Interviewer: A tyrosine stands out on the target's helix, next to the edge of a beta strand. The target is a dodecin domain-containing protein from Gammaproteobacteria, and the binder is a nanobody.

Target sequence: MMSVSSVSNVSAASPVSFQDALQKGYARASQTLRGIETIEIVAERANVEAGEVKEYVVDLKIVFTLEK

Starting nanobody: QVQLQESGGGLVQAGGSLRLSCAASGSGFLILSMGWYRQAPGKEREFVAAIPRSGSPNYRDSVKGRFTISRDNAKNTVYLQMNSLKPEDTAVYYCAAFLLRGRRGKLYWGQGTQVTVSS

Backbone model:
């Protein structure tokens, strides 16, 4: 029997911090992607409006196993 | 280094209860979630329950309503309260932690604790 791994690219945002954005992104992914093997932070950026950081965004690469 | 230490397994009669604990120790990691998997003889390891650091817990359908996962953030510890146990819950229960080290996260495993439910 063969296992197949797939990749999902996910962006998650938080008004609080990059760490909070990461945690929320992981929590969401874990509800819909079974068999998550790895997660990688690909990029981080902050969106600014009127001189204030309005949200922190992380881009995630998630590797997971497809079930047969 | 990361180490996961499980406790609380044992033998119990059907209908009984057990509480499992698992503590993550070490440094240089961020916990994304902690949870439990189980493996009965001759079967594949299967998901039981997990609780992310942010968000709601998730459960395998067959244990929903009977098992409750919780965590103590100060102790980096996860608990599994198992009520109304059935013989089909018999398995080795493994603590699992999805940990980020640097910019990469992956799953780490404990050594397992035996749960046996007699009829």
């Amino acid at each position: 029997m063969m296992s197949v791994s797939s990749v999902s690219n996910v962006s998650a945002a938080s008004p609080v911090s990059f760490q909070d954005a990461l945690q929320k992104g992981y929590a969401r992914a874990s509800q819909t992607l079974r068999g998550i093997e790895t997660i990688e932070i690909v990029a981080e950026r902050a969106n600014v409006e009127a001189g204030e950081v309005k949200e922190y965004v992380v881009d995630l690469k998630i590797v997971f196993t497809l079930e047969k | 280094q990361v180490q996961l230490q499980e406790s609380g397994g044992g033998l119990v009669q059907a209908g009984g209860s057990l509480r499992l604990s698992c503590a993550a120790s070490g440094s240089g990691f961020l916990i994304l979630s902690m949870g439990w998997y189980r493996q009965a003889p001759g079967k594949e390891r299967e998901f039981v329950a997990a609780i992310p650091r942010s968000g709601s817990p998730n459960y395998r359908d067959s244990v929903k309503g009977r098992f409750t996962i919780s965590r103590d953030n100060a102790k980096n510890t996860v608990y599994l309260q198992m009520n109304s146990l059935k013989p089909e819950d018999t398995a080795v229960y493994y603590c699992a932690a999805f940990l980020l080290r640097g910019r990469r996260g992956k799953l780490y495993w404990g050594q397992g604790t035996q749960v046996t439910v007699s009829s």

How do they meet?

Designer: All the structures and binding effects here are computed, and none is measured. Numbering runs sequentially along each chain, without an antibody scheme. The nanobody's CDR1 and CDR2 loops face the target helix around that tyrosine, Y26, while CDR3 pairs its backbone with the target strand at I39 and I41. Binder F98 spans helix and strand.

Interviewer: What does S33->E do in CDR1?

Designer: Computed binding is about unchanged. Serine rests against target Y26, and glutamate adds hydrogen bonds to target Y26 and S30, while binder P52 loses touch with target A27. The gains and losses may cancel. Serine stays.

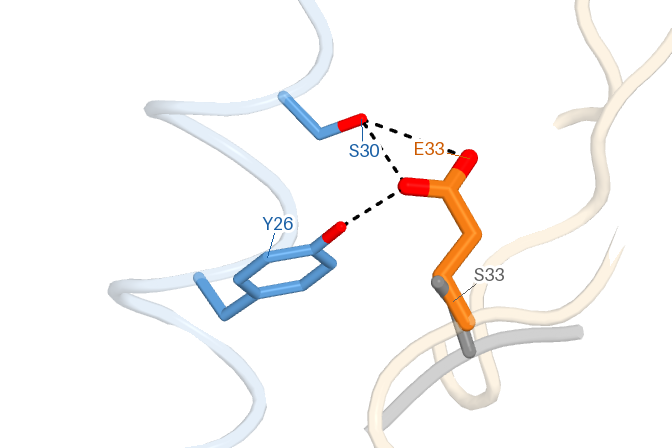
S33->E beside target Y26 and S30, with the old side chain gray, the new one orange and target residues blue. Each close-up shows one of several predicted models, with close polar atoms joined by dashes; only those that persist from model to model count as bonds in the text.

Interviewer: And R53->A, in CDR2?

Designer: It is expected to enhance affinity, and this mutant becomes the working design. Alanine keeps arginine's contact with target Q23, and binder L100 now reaches target L22. A long, charged side chain seems unnecessary here, and removing it may let the loops settle closer.

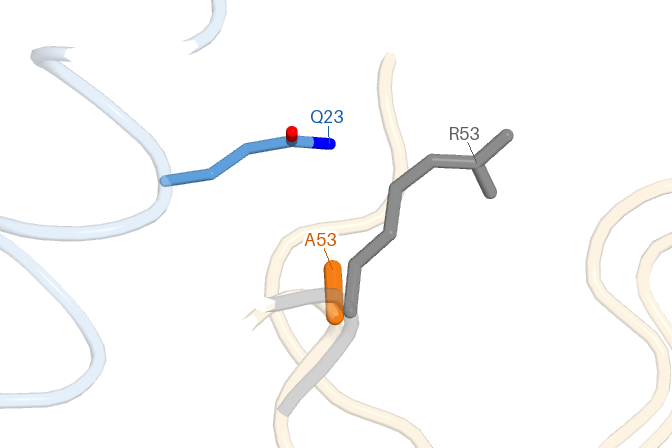
R53->A with target Q23.

Interviewer: What about S33->L + R103->F?

Designer: Computed binding goes down steeply, and no reliable bound arrangement emerges. In the working design, S33 meets target Y26, and R103 in CDR3 hydrogen-bonds to the target backbone at I41 and V42. A phenylalanine side chain cannot make such bonds, though either replacement could contribute.

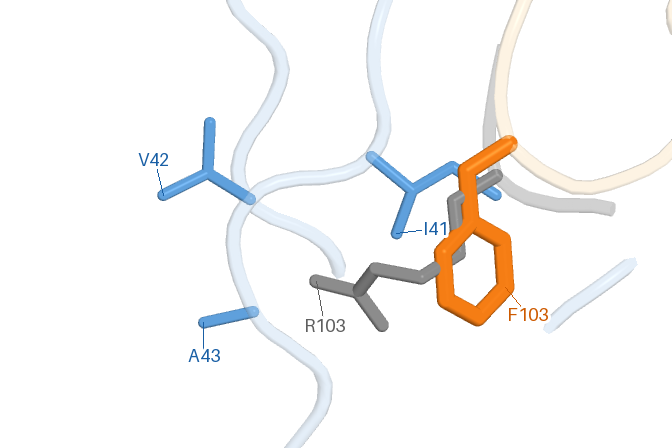
R103->F with target I41, V42 and A43.

Interviewer: How does L32->S + S54->E fare?

Designer: It is predicted to destabilize the complex severely, leaving the nanobody's placement uncertain. Binder L32 normally nestles among target L22, Q23 and Y26, and binder S54 touches that same Q23. Losing leucine's hydrophobic surface is a plausible cause, but I cannot separate it from the added charge.

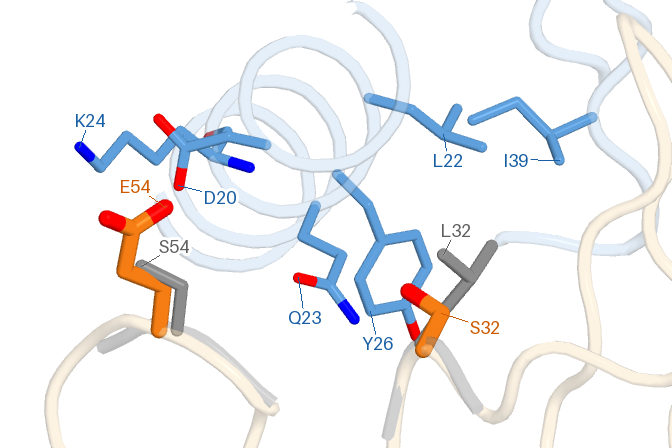
L32->S + S54->E laid onto the earlier pose, near target L22, Q23, K24 and Y26.

Interviewer: And S33->D?

Designer: Computed binding goes far down, with no dependable structure to inspect. Glutamate is tolerated beside target Y26 in the starting design, so charge alone is an unlikely explanation. Perhaps the shorter aspartate buries its charge without reaching hydrogen-bond partners.

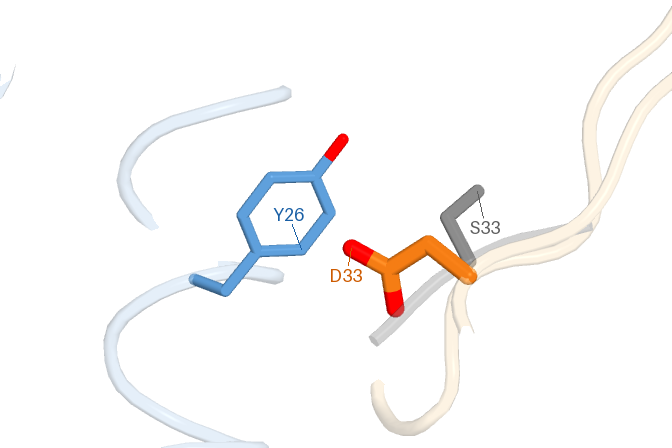
S33->D laid onto the earlier pose, beside target Y26.

Interviewer: What happens with P52->L + L100->S?

Designer: The pair is predicted to stabilize the complex, and both replacements carry forward. Proline touches target A27, whereas leucine covers Y26 as well. Serine at binder position 100 gives up most of the contact with target L22 and I41. Elsewhere, binder S33 gains a hydrogen bond to target Y26, and binder S54 leaves target Q23. Better burial of the tyrosine may outweigh the losses, although neither replacement is isolated.

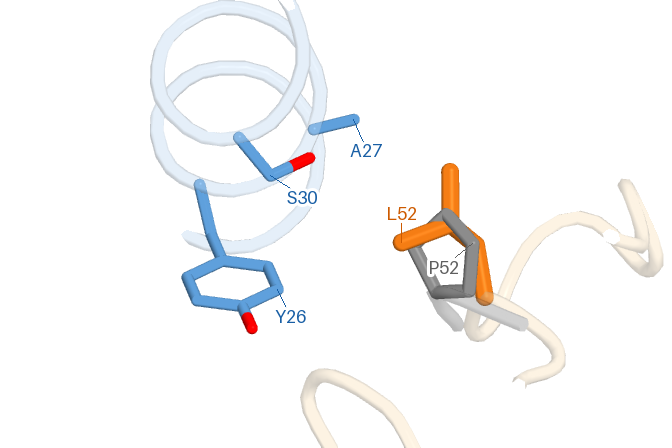
P52->L with target Y26, A27 and S30.

Interviewer: What about L30->V in CDR1?

Designer: Predicted affinity hardly moves, so leucine stays. The shorter valine still meets target Q19 and Q23 but no longer reaches L22, which suggests that this particular contact is dispensable.

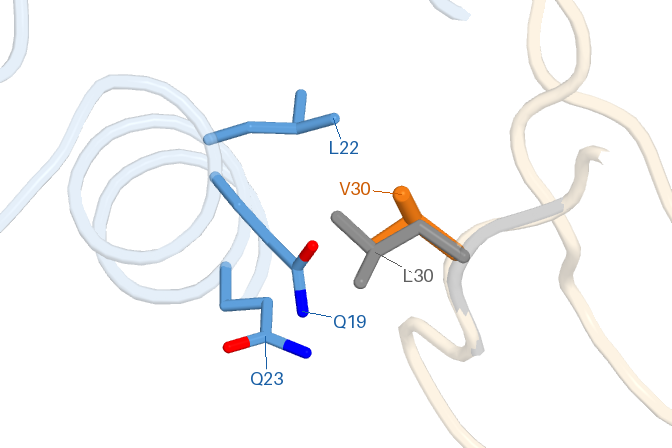
L30->V with target Q19, L22 and Q23.

Interviewer: And I31->H + G105->I?

Designer: That is expected to reduce affinity greatly, and the binding mode becomes unclear. Both original residues hydrogen-bond through their backbones, I31 to target Q23 and G105 to target I39. A branched side chain in place of glycine could crowd the strand pairing, though histidine may also matter.

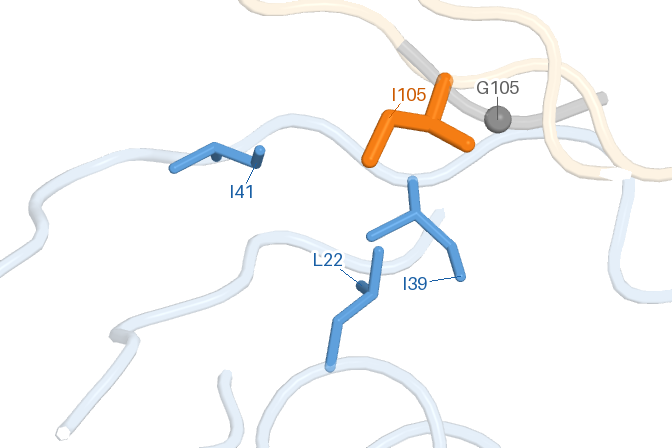
G105->I with target L22, I39 and I41.

Interviewer: What does L32->I do?

Designer: Computed binding goes down sharply, and the new contacts cannot be placed with confidence. Isoleucine matches leucine in size but branches nearer the backbone. The fit against target L22, Q23 and Y26 apparently depends on shape as well as hydrophobicity.

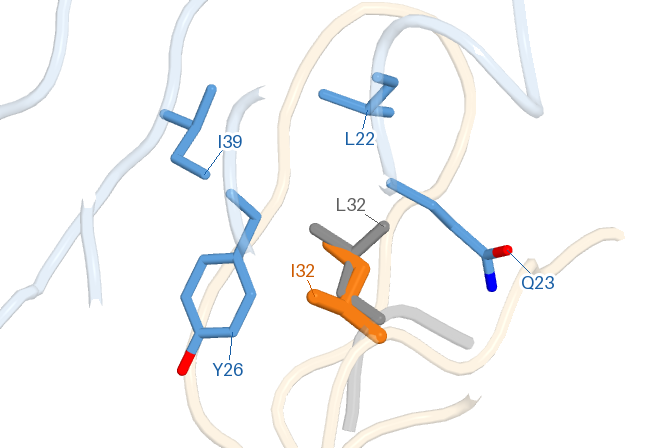
L32->I with target L22, Q23, Y26 and I39.

Interviewer: And L32->Y?

Designer: It is predicted to destabilize the complex greatly, again without a trustworthy structure. The ring is probably too large for leucine's space against the target helix.

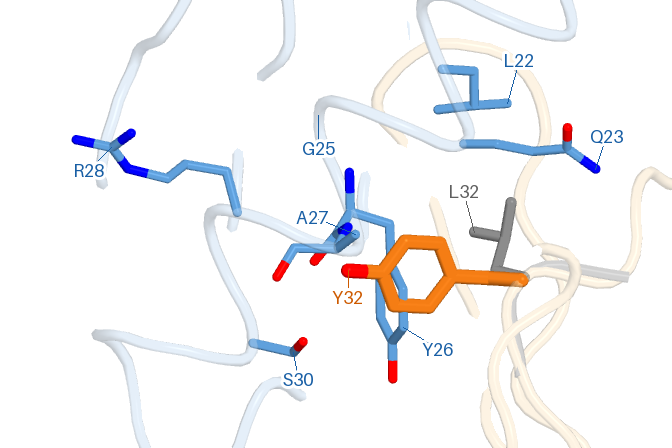
L32->Y laid onto the earlier pose, near target L22, Q23, Y26 and A27.

Interviewer: How about R103->F by itself?

Designer: Computed binding goes down by a wide margin. The backbone pairing with target I41 survives, and the ring lies against that residue, but arginine's additional hydrogen bonds to the target backbone at I41 and V42 disappear. Hydrophobic contact seems a poor substitute for donors along this strand edge.

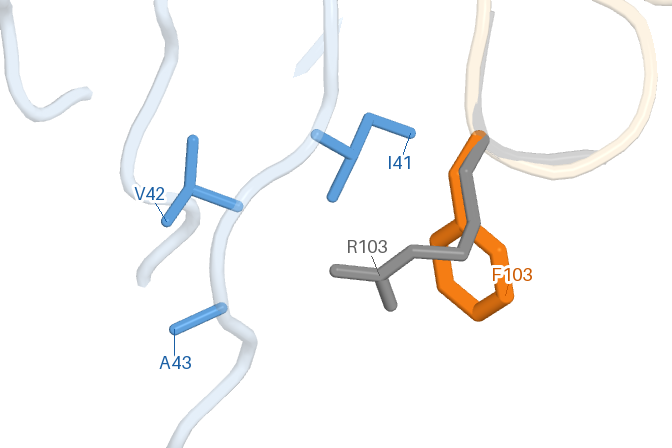
R103->F beside target I41, V42 and A43.

Interviewer: What comes of L30->I + S100->N?

Designer: Expected affinity stays level, and neither is kept. Isoleucine holds target Q19 and Q23 but loses L22. Asparagine rests against that same L22, which serine only grazes, so the contact may simply pass between loops.

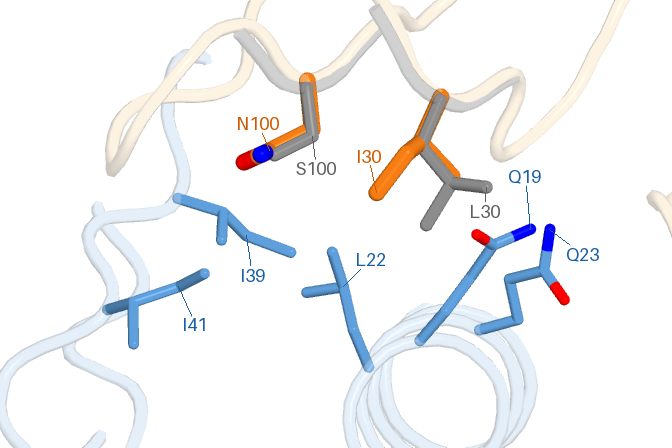
L30->I + S100->N with target Q19, L22, Q23 and I41.

Interviewer: And R104->I + L107->W, in CDR3?

Designer: Computed binding goes up, and both join the working design. The old residues only brush the target strand. Now isoleucine lies against target E40, and tryptophan hydrogen-bonds to the backbone of target I36. Binder I31 and S33 lose their hydrogen bonds to the helix, so a firmer hold along the strand may more than compensate. Each replacement's share is unknown.

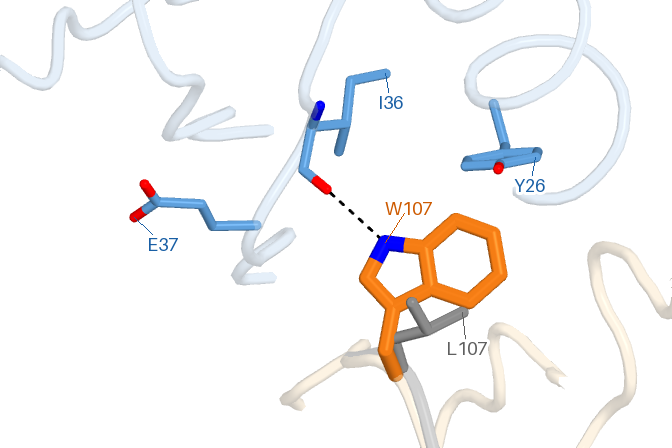
L107->W with target Y26, I36 and E37.

Interviewer: From there, what does R103->F + I104->F do?

Designer: It is expected to reduce affinity drastically, with no clear bound position. In the working design, R103 forms a salt bridge with target E40 and bonds to the backbone of target I41, while I104 leans on that glutamate. The result fits the earlier cost of replacing arginine, leaving the second ring's effect unresolved.

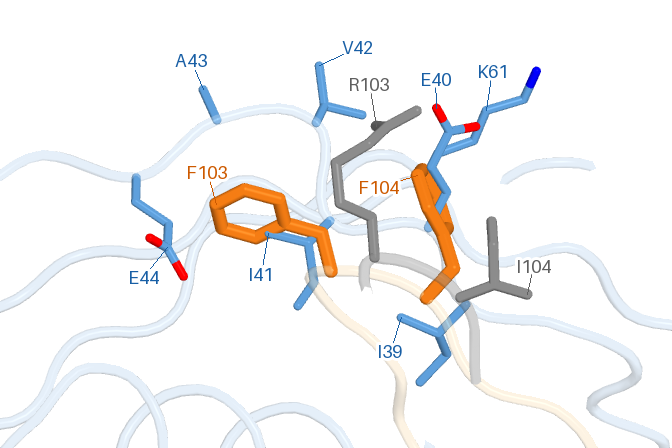
R103->F + I104->F laid onto the earlier pose, near target I39, E40, I41 and V42.

Interviewer: What about L30->Y + S54->L?

Designer: This mutant is predicted to destabilize the complex. Tyrosine keeps target Q19 but loses L22 and Q23. The new leucine reaches target Q23 and K24, where serine has no lasting contact, yet that apparently does not make up the difference.

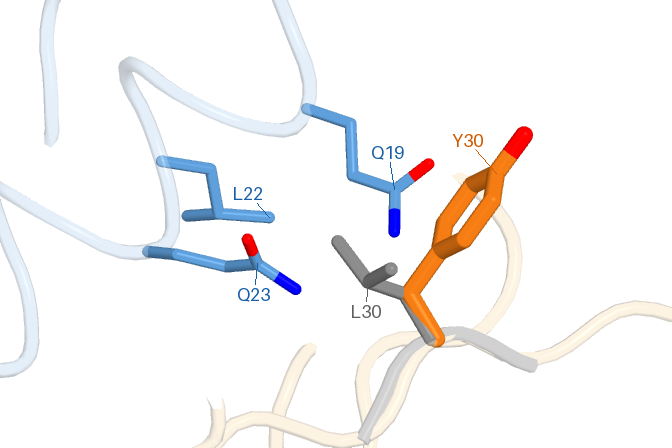
L30->Y with target Q19, L22 and Q23.

Interviewer: And F98->H + R103->N?

Designer: Computed binding goes down heavily. Histidine hydrogen-bonds to target Y26 and the E37 backbone but loses phenylalanine's packing along target E37, T38 and I39. Asparagine keeps only the backbone pairing with target I41, without the salt bridge. Binder I31 regains its bond to target Q23, and binder W107 meets target E37. The new contacts seem worth less than the lost ones, though I cannot divide the cost between the replacements.

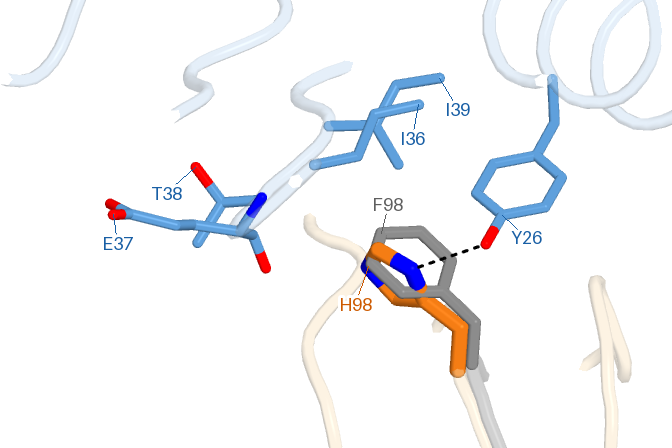
F98->H with target Y26, I36, E37, T38 and I39.

Interviewer: How does L30->Y fare alone?

Designer: It is expected to reduce affinity. Again the ring touches only target Q19. Since valine and isoleucine also lose target L22 with little apparent cost, the loss of target Q23 or the ring's bulk is the likelier cause.

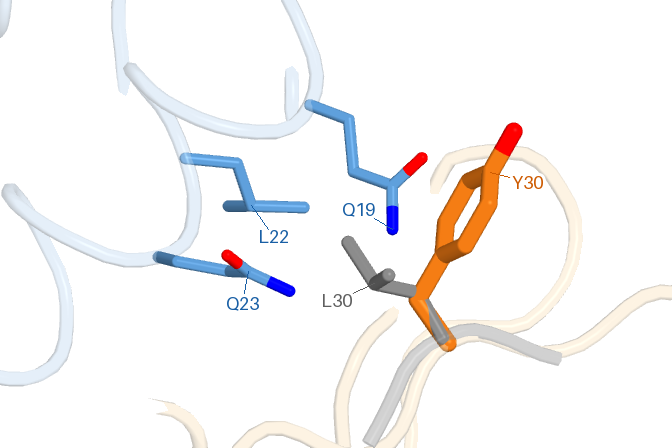
L30->Y beside target Q19, L22 and Q23.

Interviewer: And L30->Y + S33->E?

Designer: Computed binding roughly matches the working design, which stays as it is. Tyrosine remains limited to target Q19, while glutamate adds a hydrogen bond to target Y26. Comparison with tyrosine alone suggests that glutamate offsets the loss, despite bringing no gain to the starting design.

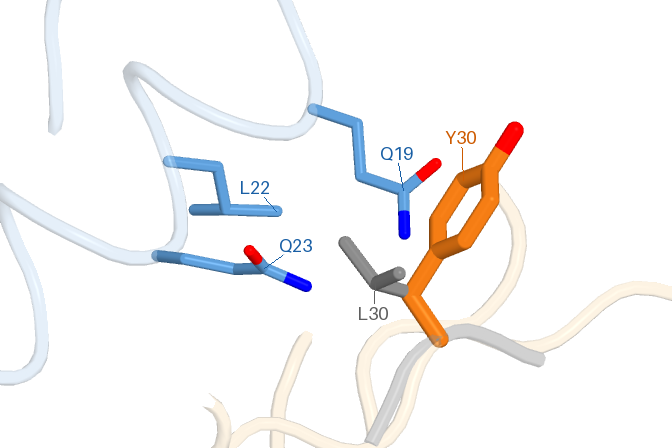
L30->Y near target Q19, L22 and Q23.

Interviewer: What about L30->Y + L32->I?

Designer: The pair is predicted to destabilize the complex severely. Tyrosine touches only target Q19, and isoleucine keeps target L22 and Y26, so neither retains target Q23. That agrees with the predicted cost of each replacement alone.

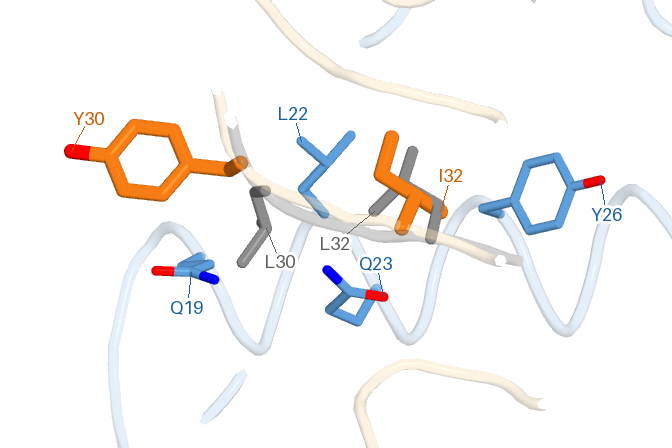
L30->Y + L32->I with target Q19, L22, Q23 and Y26.

Interviewer: Which design comes out best overall?

Designer: The one carrying P52->L + R53->A + L100->S + R104->I + L107->W. Its computed binding goes far up from the start, and its interface is modelled with confidence.

Final nanobody: QVQLQESGGGLVQAGGSLRLSCAASGSGFLILSMGWYRQAPGKEREFVAAILASGSPNYRDSVKGRFTISRDNAKNTVYLQMNSLKPEDTAVYYCAAFLSRGRIGKWYWGQGTQVTVSS

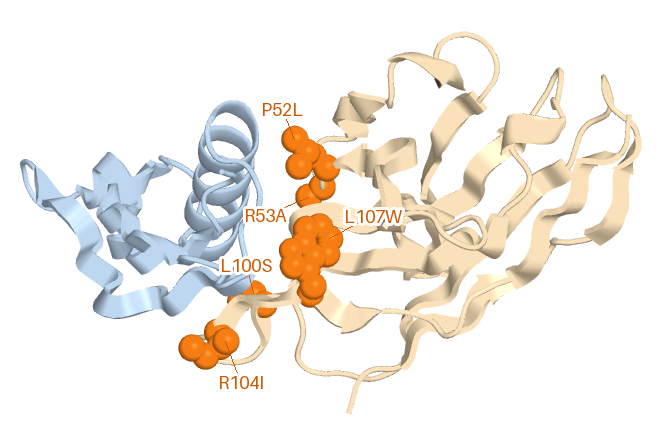
The final complex, with the target pale blue, the binder pale orange and side chains that differ from the start as orange spheres.

Interviewer: So what does this target want from a binder?

Designer: On the helix, the predictions favor closely fitted aliphatic side chains around target L22, Q23 and Y26. Binder position 32 needs leucine above the alternatives tried, while position 30 also accepts valine or isoleucine. Alanine suits 53, serine or glutamate suits 33, and leucine at 52 is favored together with serine at 100.

Along the strand, they favor binder F98 as an aromatic bridge to the helix, G105 for backbone pairing, and R103 to donate hydrogen bonds and meet target E40. Binder I104 and W107 together extend that surface. They argue against tyrosine at binder positions 30 or 32, isoleucine at 32, aspartate at 33 and phenylalanine at 103.